Client: The target is dihydrofolate reductase, with this sequence: MFIMIGAMSKNNCVGKNNSLPWNIPSDLQFFKQNTERKTVIMGWNTYISLHQRPLPNRENIVLVKDDFQVDDLRGYKTDGFLFLTYGEIIDYELSMPEMEFFVIGGPKTWDLFRGKYDKAIISRVQVDIEDGDAFVADRCFEGLVLRNSVHPPNELDIVNDDYRYMIWYYQKK

The starting minibinder is: MKTPEEELEDAFQRFRGAALKALQIGIPGGRLSELYREVLRIYLKRKKAADEGDLEELIEEIEEILEEVEEMIEEFKREKR

In silico complex, binder last:
């Protein structure tokens, strides 16, 4: 199954200058709890923003264009990553019916998988970011229905978070 | 006794397990991605191959690629020592 996961402001902002517009350590812990020992799918810009370091204890897949060649990886750090096209990722998910594939961003990657998600897990950050440069299109949620809005789990330490947030759980209609 | 379809599934799962191990120990993703893409292409042929009685050929192809991944893992371990 495909699962959309990410954090975004009230106005769907997810970034500014290739960085998060906030520091929310408890949401990073929540993200880890959901994705650890699973498969994560990221776009090229997300791979670069991670400094080409794979998220530990996860299968890390970078989405690449259909005409991708191994020589295109020259000069990049590739250890711990798989580089697959959209069609290859779809085929992989179809071949593994019990496996969870988390699409972790960025905005173009989330948009590319629109209509493919079985679930979305969204940290809705309680701020409007007006000077951001990366936004999630509302169409990414097409075919999904918001089922629950809950507080972060009690075991997460929110003391150092820049902003409050709620966890929004979407599922397929 | 396993069917040829079950044997193909087992070969795919063994490949996936080896590839995950290679990723976890830090083997570079370039060649490994190529092998993964090739195994996916082979596996996608499974319905046509079942209709034509060719599943054994697909099993052998995946097992050859699995051997390459296993060899990559062993070579990487020797170089780390």
């Amino acid at each position: 199954m495909f699962i959309m996961i990410g954090a975004m402001s009230k106005n769907n902002c997810v970034g500014k200058n290739n960085s998060l517009p906030w520091n929310i350590p408890s949401d990073l812990q929540f993200f880890k709890q959901n994705t650890e020992r699973k498969t994560v799918i990221m776009g090229w810009n997300t791979y670069i923003s991670l400094h080409q370091r794979p998220l530990p204890n996860r299968e890390n897949i970078v989405l690449v264009k259909d005409d991708f060649q191994v020589d295109d990886l020259r000069g990049y750090k590739t250890d711990g990553f798989l580089f697959l096209t959209y069609g290859e990722i779809i085929d992989y998910e179809l071949s593994m019916p019990e496996m969870e594939f988390f699409v972790i961003g960025g905005p173009k990657t989330w948009d590319l998988f629109r209509g493919k998600y079985d679930k979305a897990i969204i940290s809705r950050v309680q701020v409007d970011i007006e000077d951001g440069d990366a936004f999630v299109a509302d169409r990414c949620f097409e075919g999904l229905v918001l089922r629950n809005s809950v507080h972060p789990p009690n075991e997460l330490d929110i003391v150092n978070d820049d902003y409050r947030y709620m966890i929004w759980y979407y599922q397929k209609k | 006794m396993k069917t040829p379809e079950e044997e193909l599934e087992d070969a795919f799962q063994r490949f996936r397990g080896a590839a995950l191990k290679a990723l976890q120990i830090g083997i570079p993703g370039g060649r490994l991605s190529e092998l993964y893409r090739e195994v996916l292409r082979i596996y996608l042929k499974r319905k046509k191959a079942a209709d034509e009685g060719d599943l054994e050929e697909l099993i052998e192809e995946i097992e050859e690629i699995l051997e390459e991944v296993e060899e990559m893992i062993e070579e990487f371990k020797r170089e780390k020592r």

Consultant: Every structure here, and every gain, loss or neutral effect, is a computational estimate rather than a measurement.

Client: What does P28W do to the binder?

Consultant: The mutant ranks far lower than the start, which remains the template, the design we build on. Binder P28 sits in a loop and grazes target T78 and D79. With tryptophan there is no reliable model of the complex. The loop may need proline's rigidity or lack room for a bulky ring.

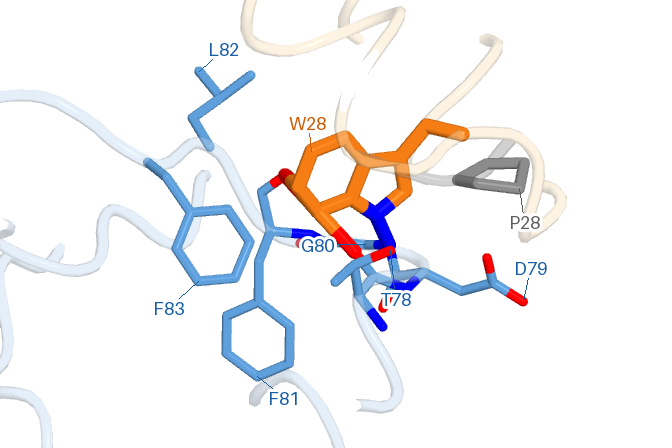
P28W beside target T78 through F83, with the old side chain gray, the new one orange and target residues blue. Each close-up shows one of several predicted models, with close polar atoms joined by dashes; the text follows the consensus of the predictions, so the two can differ.

Client: What about Y36F, in helix 2?

Consultant: Predicted affinity rises sharply, and this becomes the template. Binder Y36 hydrogen-bonds to target E59 and Y92 while resting against target L82 and Y92. Phenylalanine gives up those bonds but keeps the packing, although binder L32 loosens its contact with target L82. Perhaps the hydroxyl costs more to take out of water than its bonds repay.

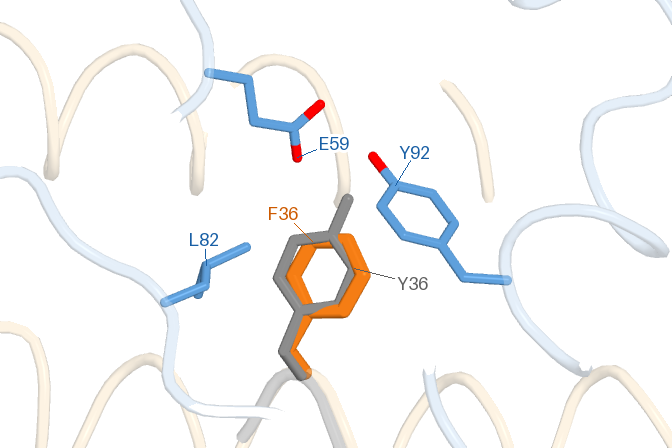
Y36F with target E59, L82 and Y92.

Client: And L32K, a turn earlier in that helix?

Consultant: It ranks far below the template. Binder L32 only brushes target L82, yet the lysine mutant cannot be placed on the target with confidence. Leucine may support the binder's own fold in a way that a charged side chain cannot.

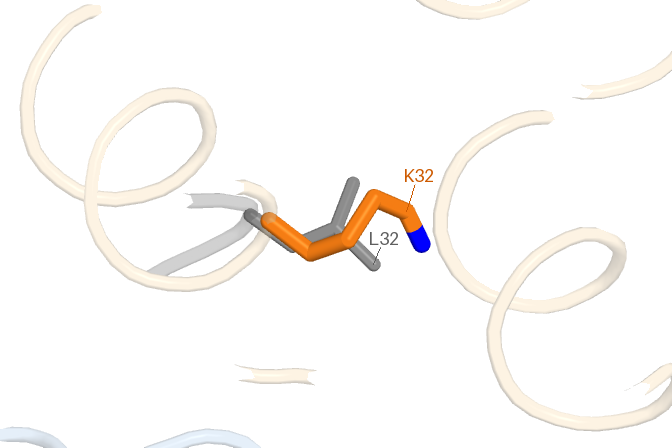
L32K, with no target residue near enough to draw.

Client: How does G29N+R37Y fare?

Consultant: The pair ranks much lower. In helix 2, binder G29 forms backbone hydrogen bonds with target T78, while binder R37 bonds to the backbone of target F83 and makes a salt bridge with target E88. The mutant has no dependable binding arrangement. Asparagine could crowd the close backbone approach, and tyrosine removes the positive charge, but the effects cannot be separated.

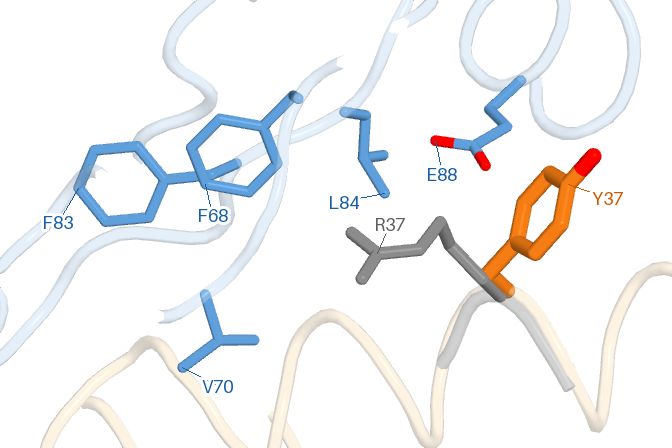
R37Y, with the mutant overlaid on the template's pose, near target F68, V70, F83, L84 and E88.

Client: What happens with F36P?

Consultant: Predicted binding is far weaker. Binder F36 lies against target L82 and Y92, whereas proline yields no trustworthy complex. It removes the aromatic ring and a backbone hydrogen-bond donor, so it probably disturbs both the packing and the helix.

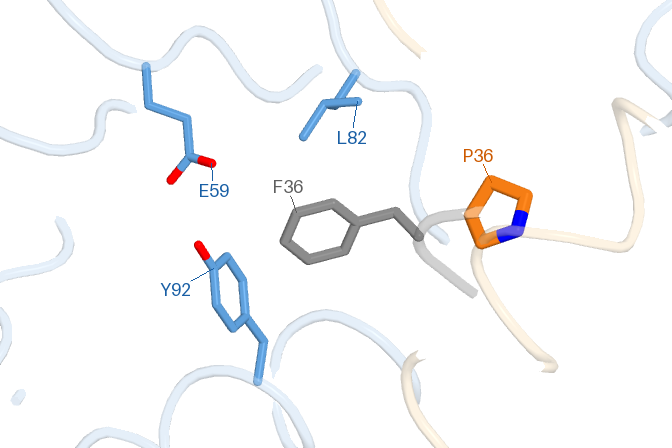
F36P with target E59, L82 and Y92.

Client: And Y43V, further along helix 2?

Consultant: The ranking is about the same, so the template keeps tyrosine. Binder Y43 leans on target S95, which valine hardly reaches, while binder F12 gains contact with target Y92. Either that compensates, or the tyrosine contributes little.

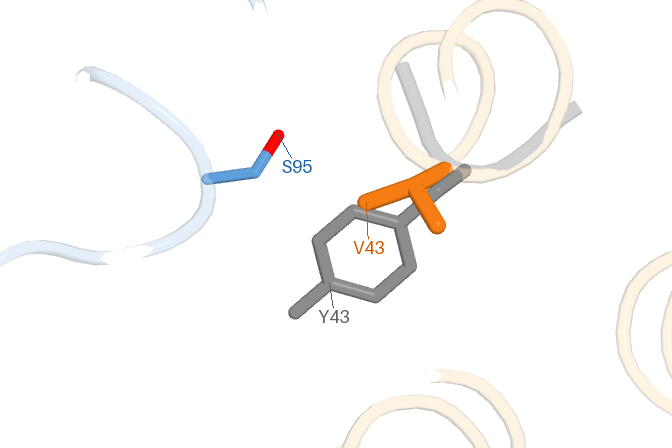
Y43V beside target S95.

Client: What comes of P28I?

Consultant: Predicted affinity falls steeply. Isoleucine skims target T78 and D79 much as proline does, but neighbouring binder G29 loses its hydrogen bond to the backbone of target T78. Together with P28W, this suggests that proline matters by shaping the loop and positioning that glycine.

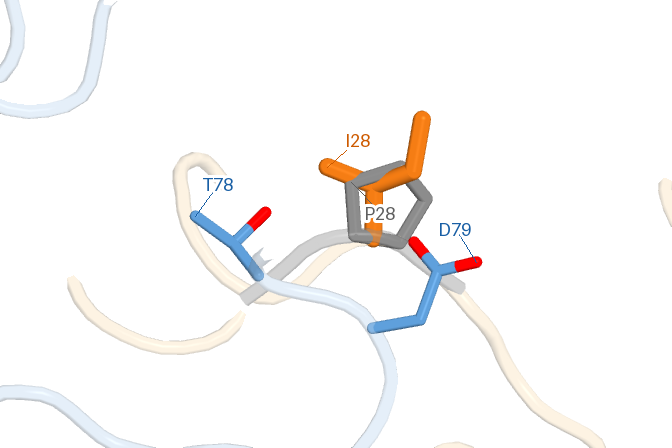
P28I beside target T78 and D79.

Client: How about F36L?

Consultant: This mutant ranks lower. Leucine retains the contacts with target L82 and Y92 and adds target L84, so lost partners do not explain the drop. A flat ring may simply fit this hydrophobic patch better than a branched chain.

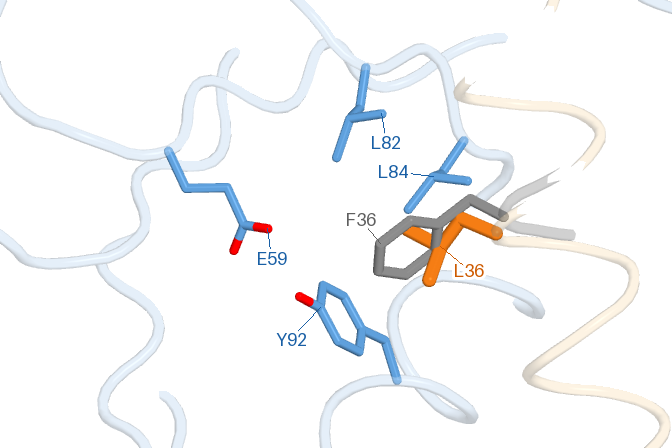
F36L with target E59, L82, L84 and Y92.

Client: What does L23A do in helix 1?

Consultant: It weakens predicted binding. Binder L23 spans target G80, F81 and L82. Alanine keeps only G80 of these, gaining a hydrogen bond between their backbones. That bond apparently does not make up for the lost hydrophobic coverage.

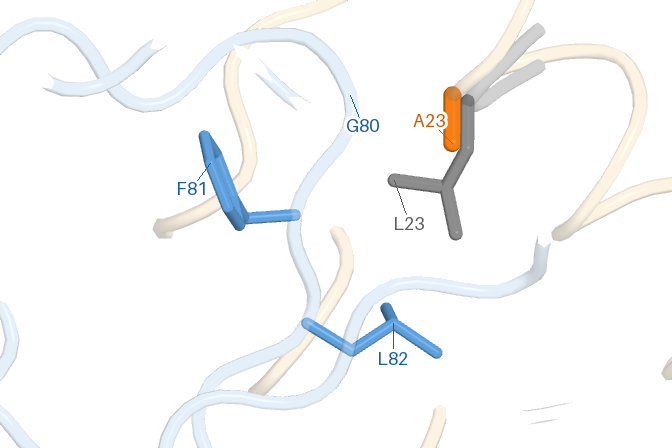
L23A with target G80, F81 and L82.

Client: And I27K, in the loop?

Consultant: It ranks far lower. Binder I27 has only glancing contact with target D79, as lysine does with target D79 and G80, and no salt bridge appears. Binder L32 and R37 even gain packing against target L82 and L84, respectively. The contacts leave the loss unexplained, though isoleucine may help hold the loop in shape.

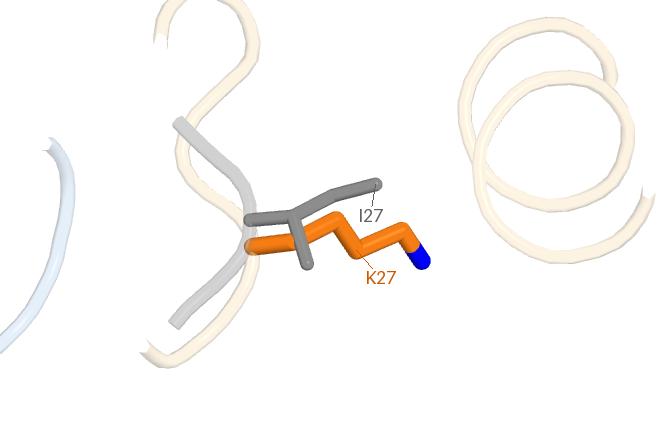
I27K, with no target residue close enough to show.

Client: Where does F36I land?

Consultant: Far below the template. Isoleucine keeps the ring's contact with target L82 but loses target Y92, while binder L32 settles against target L82. Branching close to the backbone probably makes it harder to span both target residues, and it is also less favorable in a helix.

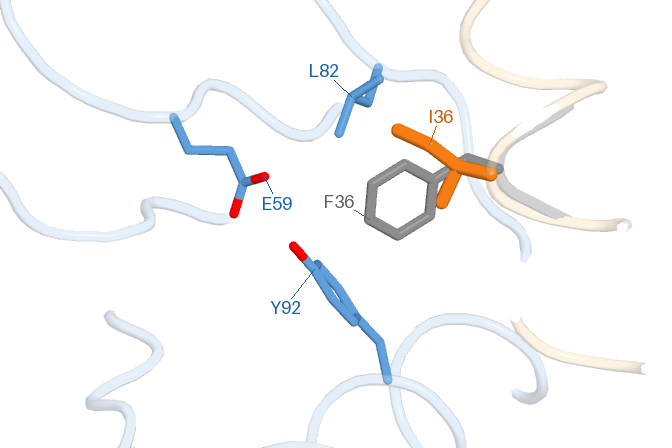
F36I with target E59, L82 and Y92.

Client: What about L20R, in helix 1?

Consultant: Predicted affinity is essentially unchanged, and the template stays. Binder L20 rests against target E59, but arginine scarcely meets it, and binder R16 loses its salt bridge to that glutamate. Placing a positive charge near a negative one does not guarantee a useful pair.

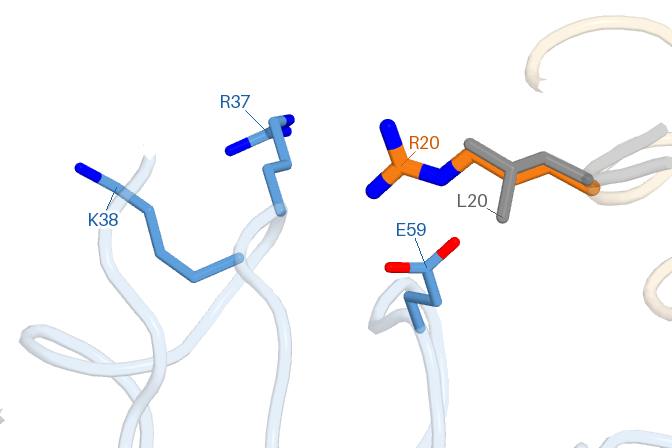
L20R with the target's R37, K38 and E59.

Client: And F36V?

Consultant: Predicted binding is weaker. Valine keeps target L82 but loses target Y92, as does the packing from binder R16. Binder L32 gains contact with target L82. Short reach is a plausible cause, although the contacts do not explain why valine suffers less than isoleucine.

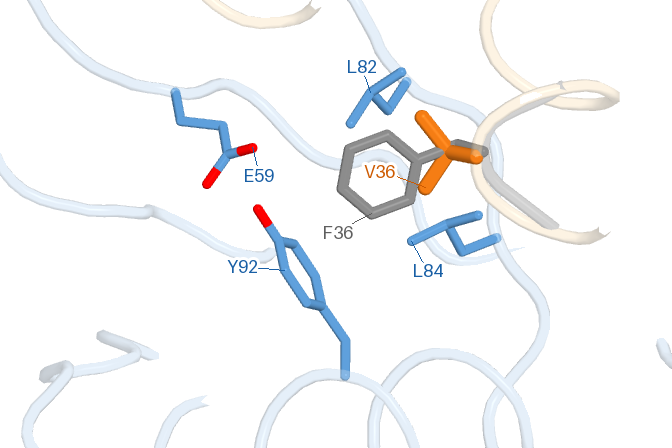
F36V with target E59, L82, L84 and Y92.

Client: How does F36H compare?

Consultant: It brings a large fall in predicted affinity. Histidine still meets target L82 and Y92, but binder R16 loses its salt bridge to target E59 and its packing against target Y92, and binder Q13 loses target M96. As with tyrosine, a ring carrying polar atoms seems to suit this patch poorly.

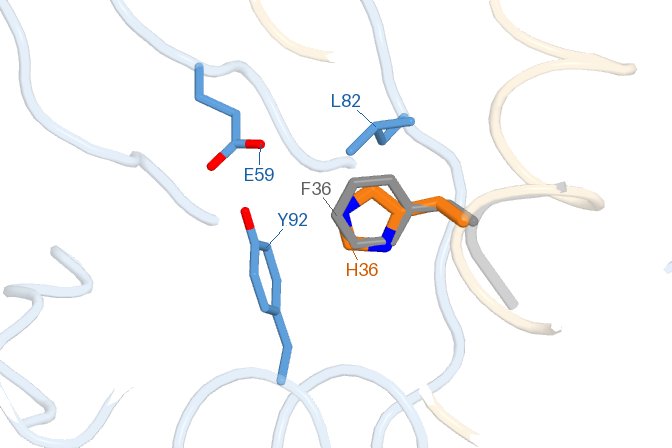
F36H with target E59, L82 and Y92.

Client: What is the effect of E9Q, in helix 1?

Consultant: The mutant ranks higher and becomes the template, retaining Y36F. Neither glutamate nor glutamine makes a lasting contact with the target, so the contacts offer no explanation. Removing a negative charge might ease longer-range repulsion from the target's acidic residues.

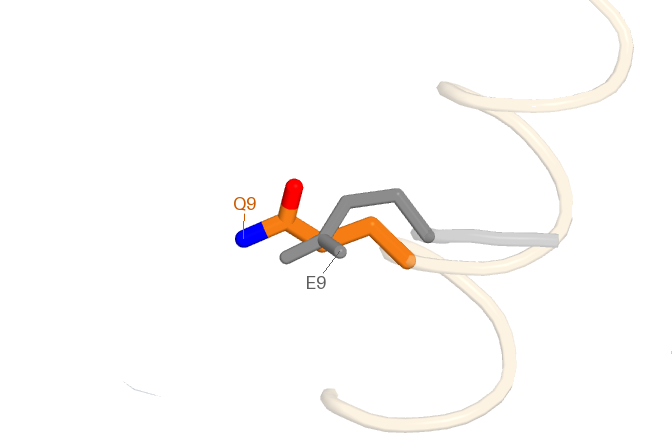
E9Q, with no target residue within drawing range.

Client: What about F36D+L40M?

Consultant: Together they rank much lower than the template. Binder F36 covers target L82 and Y92, and binder L40, a helical turn away, also meets that tyrosine. The mutant gives no convincing bound structure. Burying aspartate's charge in a hydrophobic patch is a likely problem, but neither change is isolated here.

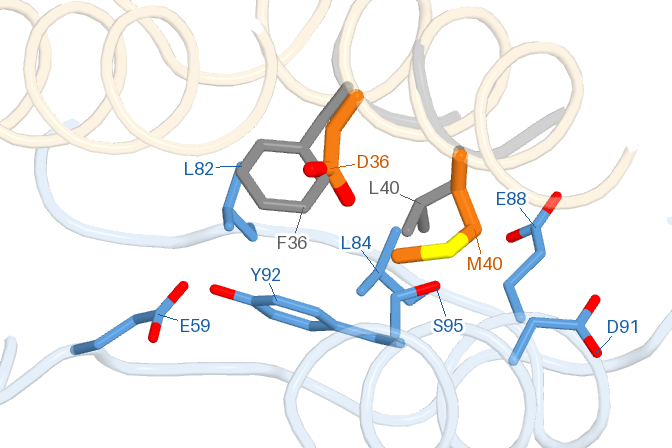
F36D+L40M overlaid on the template's pose, with target E59, L82, L84, E88, D91, Y92 and S95.

Client: And Q13K+A19V, both in helix 1?

Consultant: Predicted binding is stronger, and both changes join the template. Binder K13 lies against target M96, just as glutamine does. Binder A19 has no persistent target contact, whereas valine lightly touches target L82, and binder F36 now reaches target L84 too. Snugger packing or the added positive charge could help, but neither change can take the credit alone.

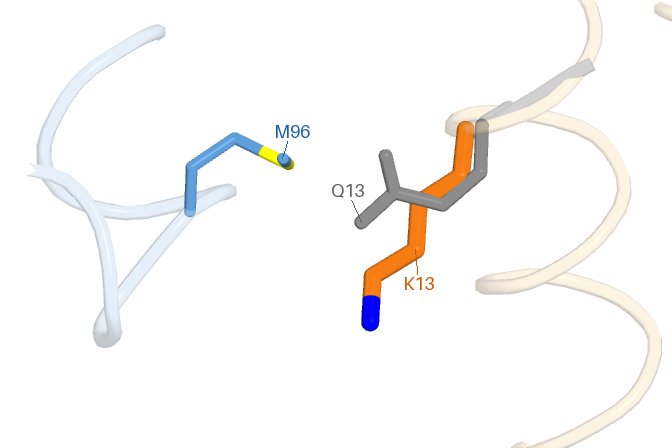
Q13K beside target M96.

Client: What does Y43V do on this template?

Consultant: The ranking again holds about level, and tyrosine stays. Packing against target S95 dwindles to a faint touch with valine. The repeat suggests that a large ring is dispensable here.

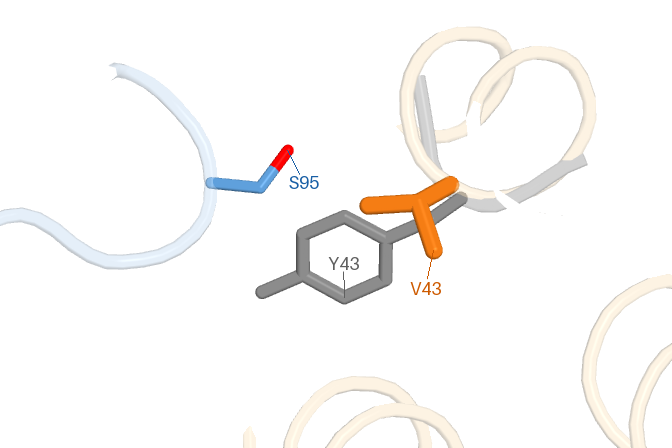
Y43V next to target S95.

Client: Which design ranks highest overall?

Consultant: The one carrying E9Q+Q13K+A19V+Y36F. It ranks far above the start and has a confidently predicted interface. Its sequence is: MKTPEEELQDAFKRFRGAVLKALQIGIPGGRLSELFREVLRIYLKRKKAADEGDLEELIEEIEEILEEVEEMIEEFKREKR

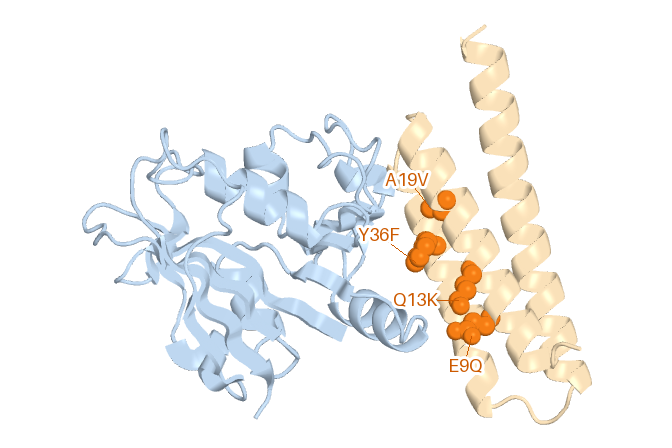
The whole final complex, with the target pale blue, the binder pale orange and the side chains that differ from the start as orange spheres.

Client: So what does this target want from a binder?

Consultant: The predictions favor hydrophobic coverage of target L82, L84 and Y92, above all by phenylalanine at binder position 36. The polar rings and aliphatic side chains tried there all rank lower. They also favor leucine over alanine at binder position 23, across target G80, F81 and L82. Binder I27, P28 and L32 are worth keeping despite their slight contacts, possibly because they support the turn that presents binder G29 to target T78.

Around that core, the model has salt bridges from binder R16 to target E59 and from binder R37 to target E88, a hydrogen bond from binder S33 to the backbone of target F83, and binder F12 and L40 against target Y92. None of these positions is tested alone. In helix 1, the predictions favor Q9 and the pairing of K13 with V19, while binder positions 20 and 43 tolerate arginine and valine, respectively. They argue against lysine at binder positions 27 and 32, bulky replacements for P28, the G29N+R37Y pair, and proline or polarity at position 36.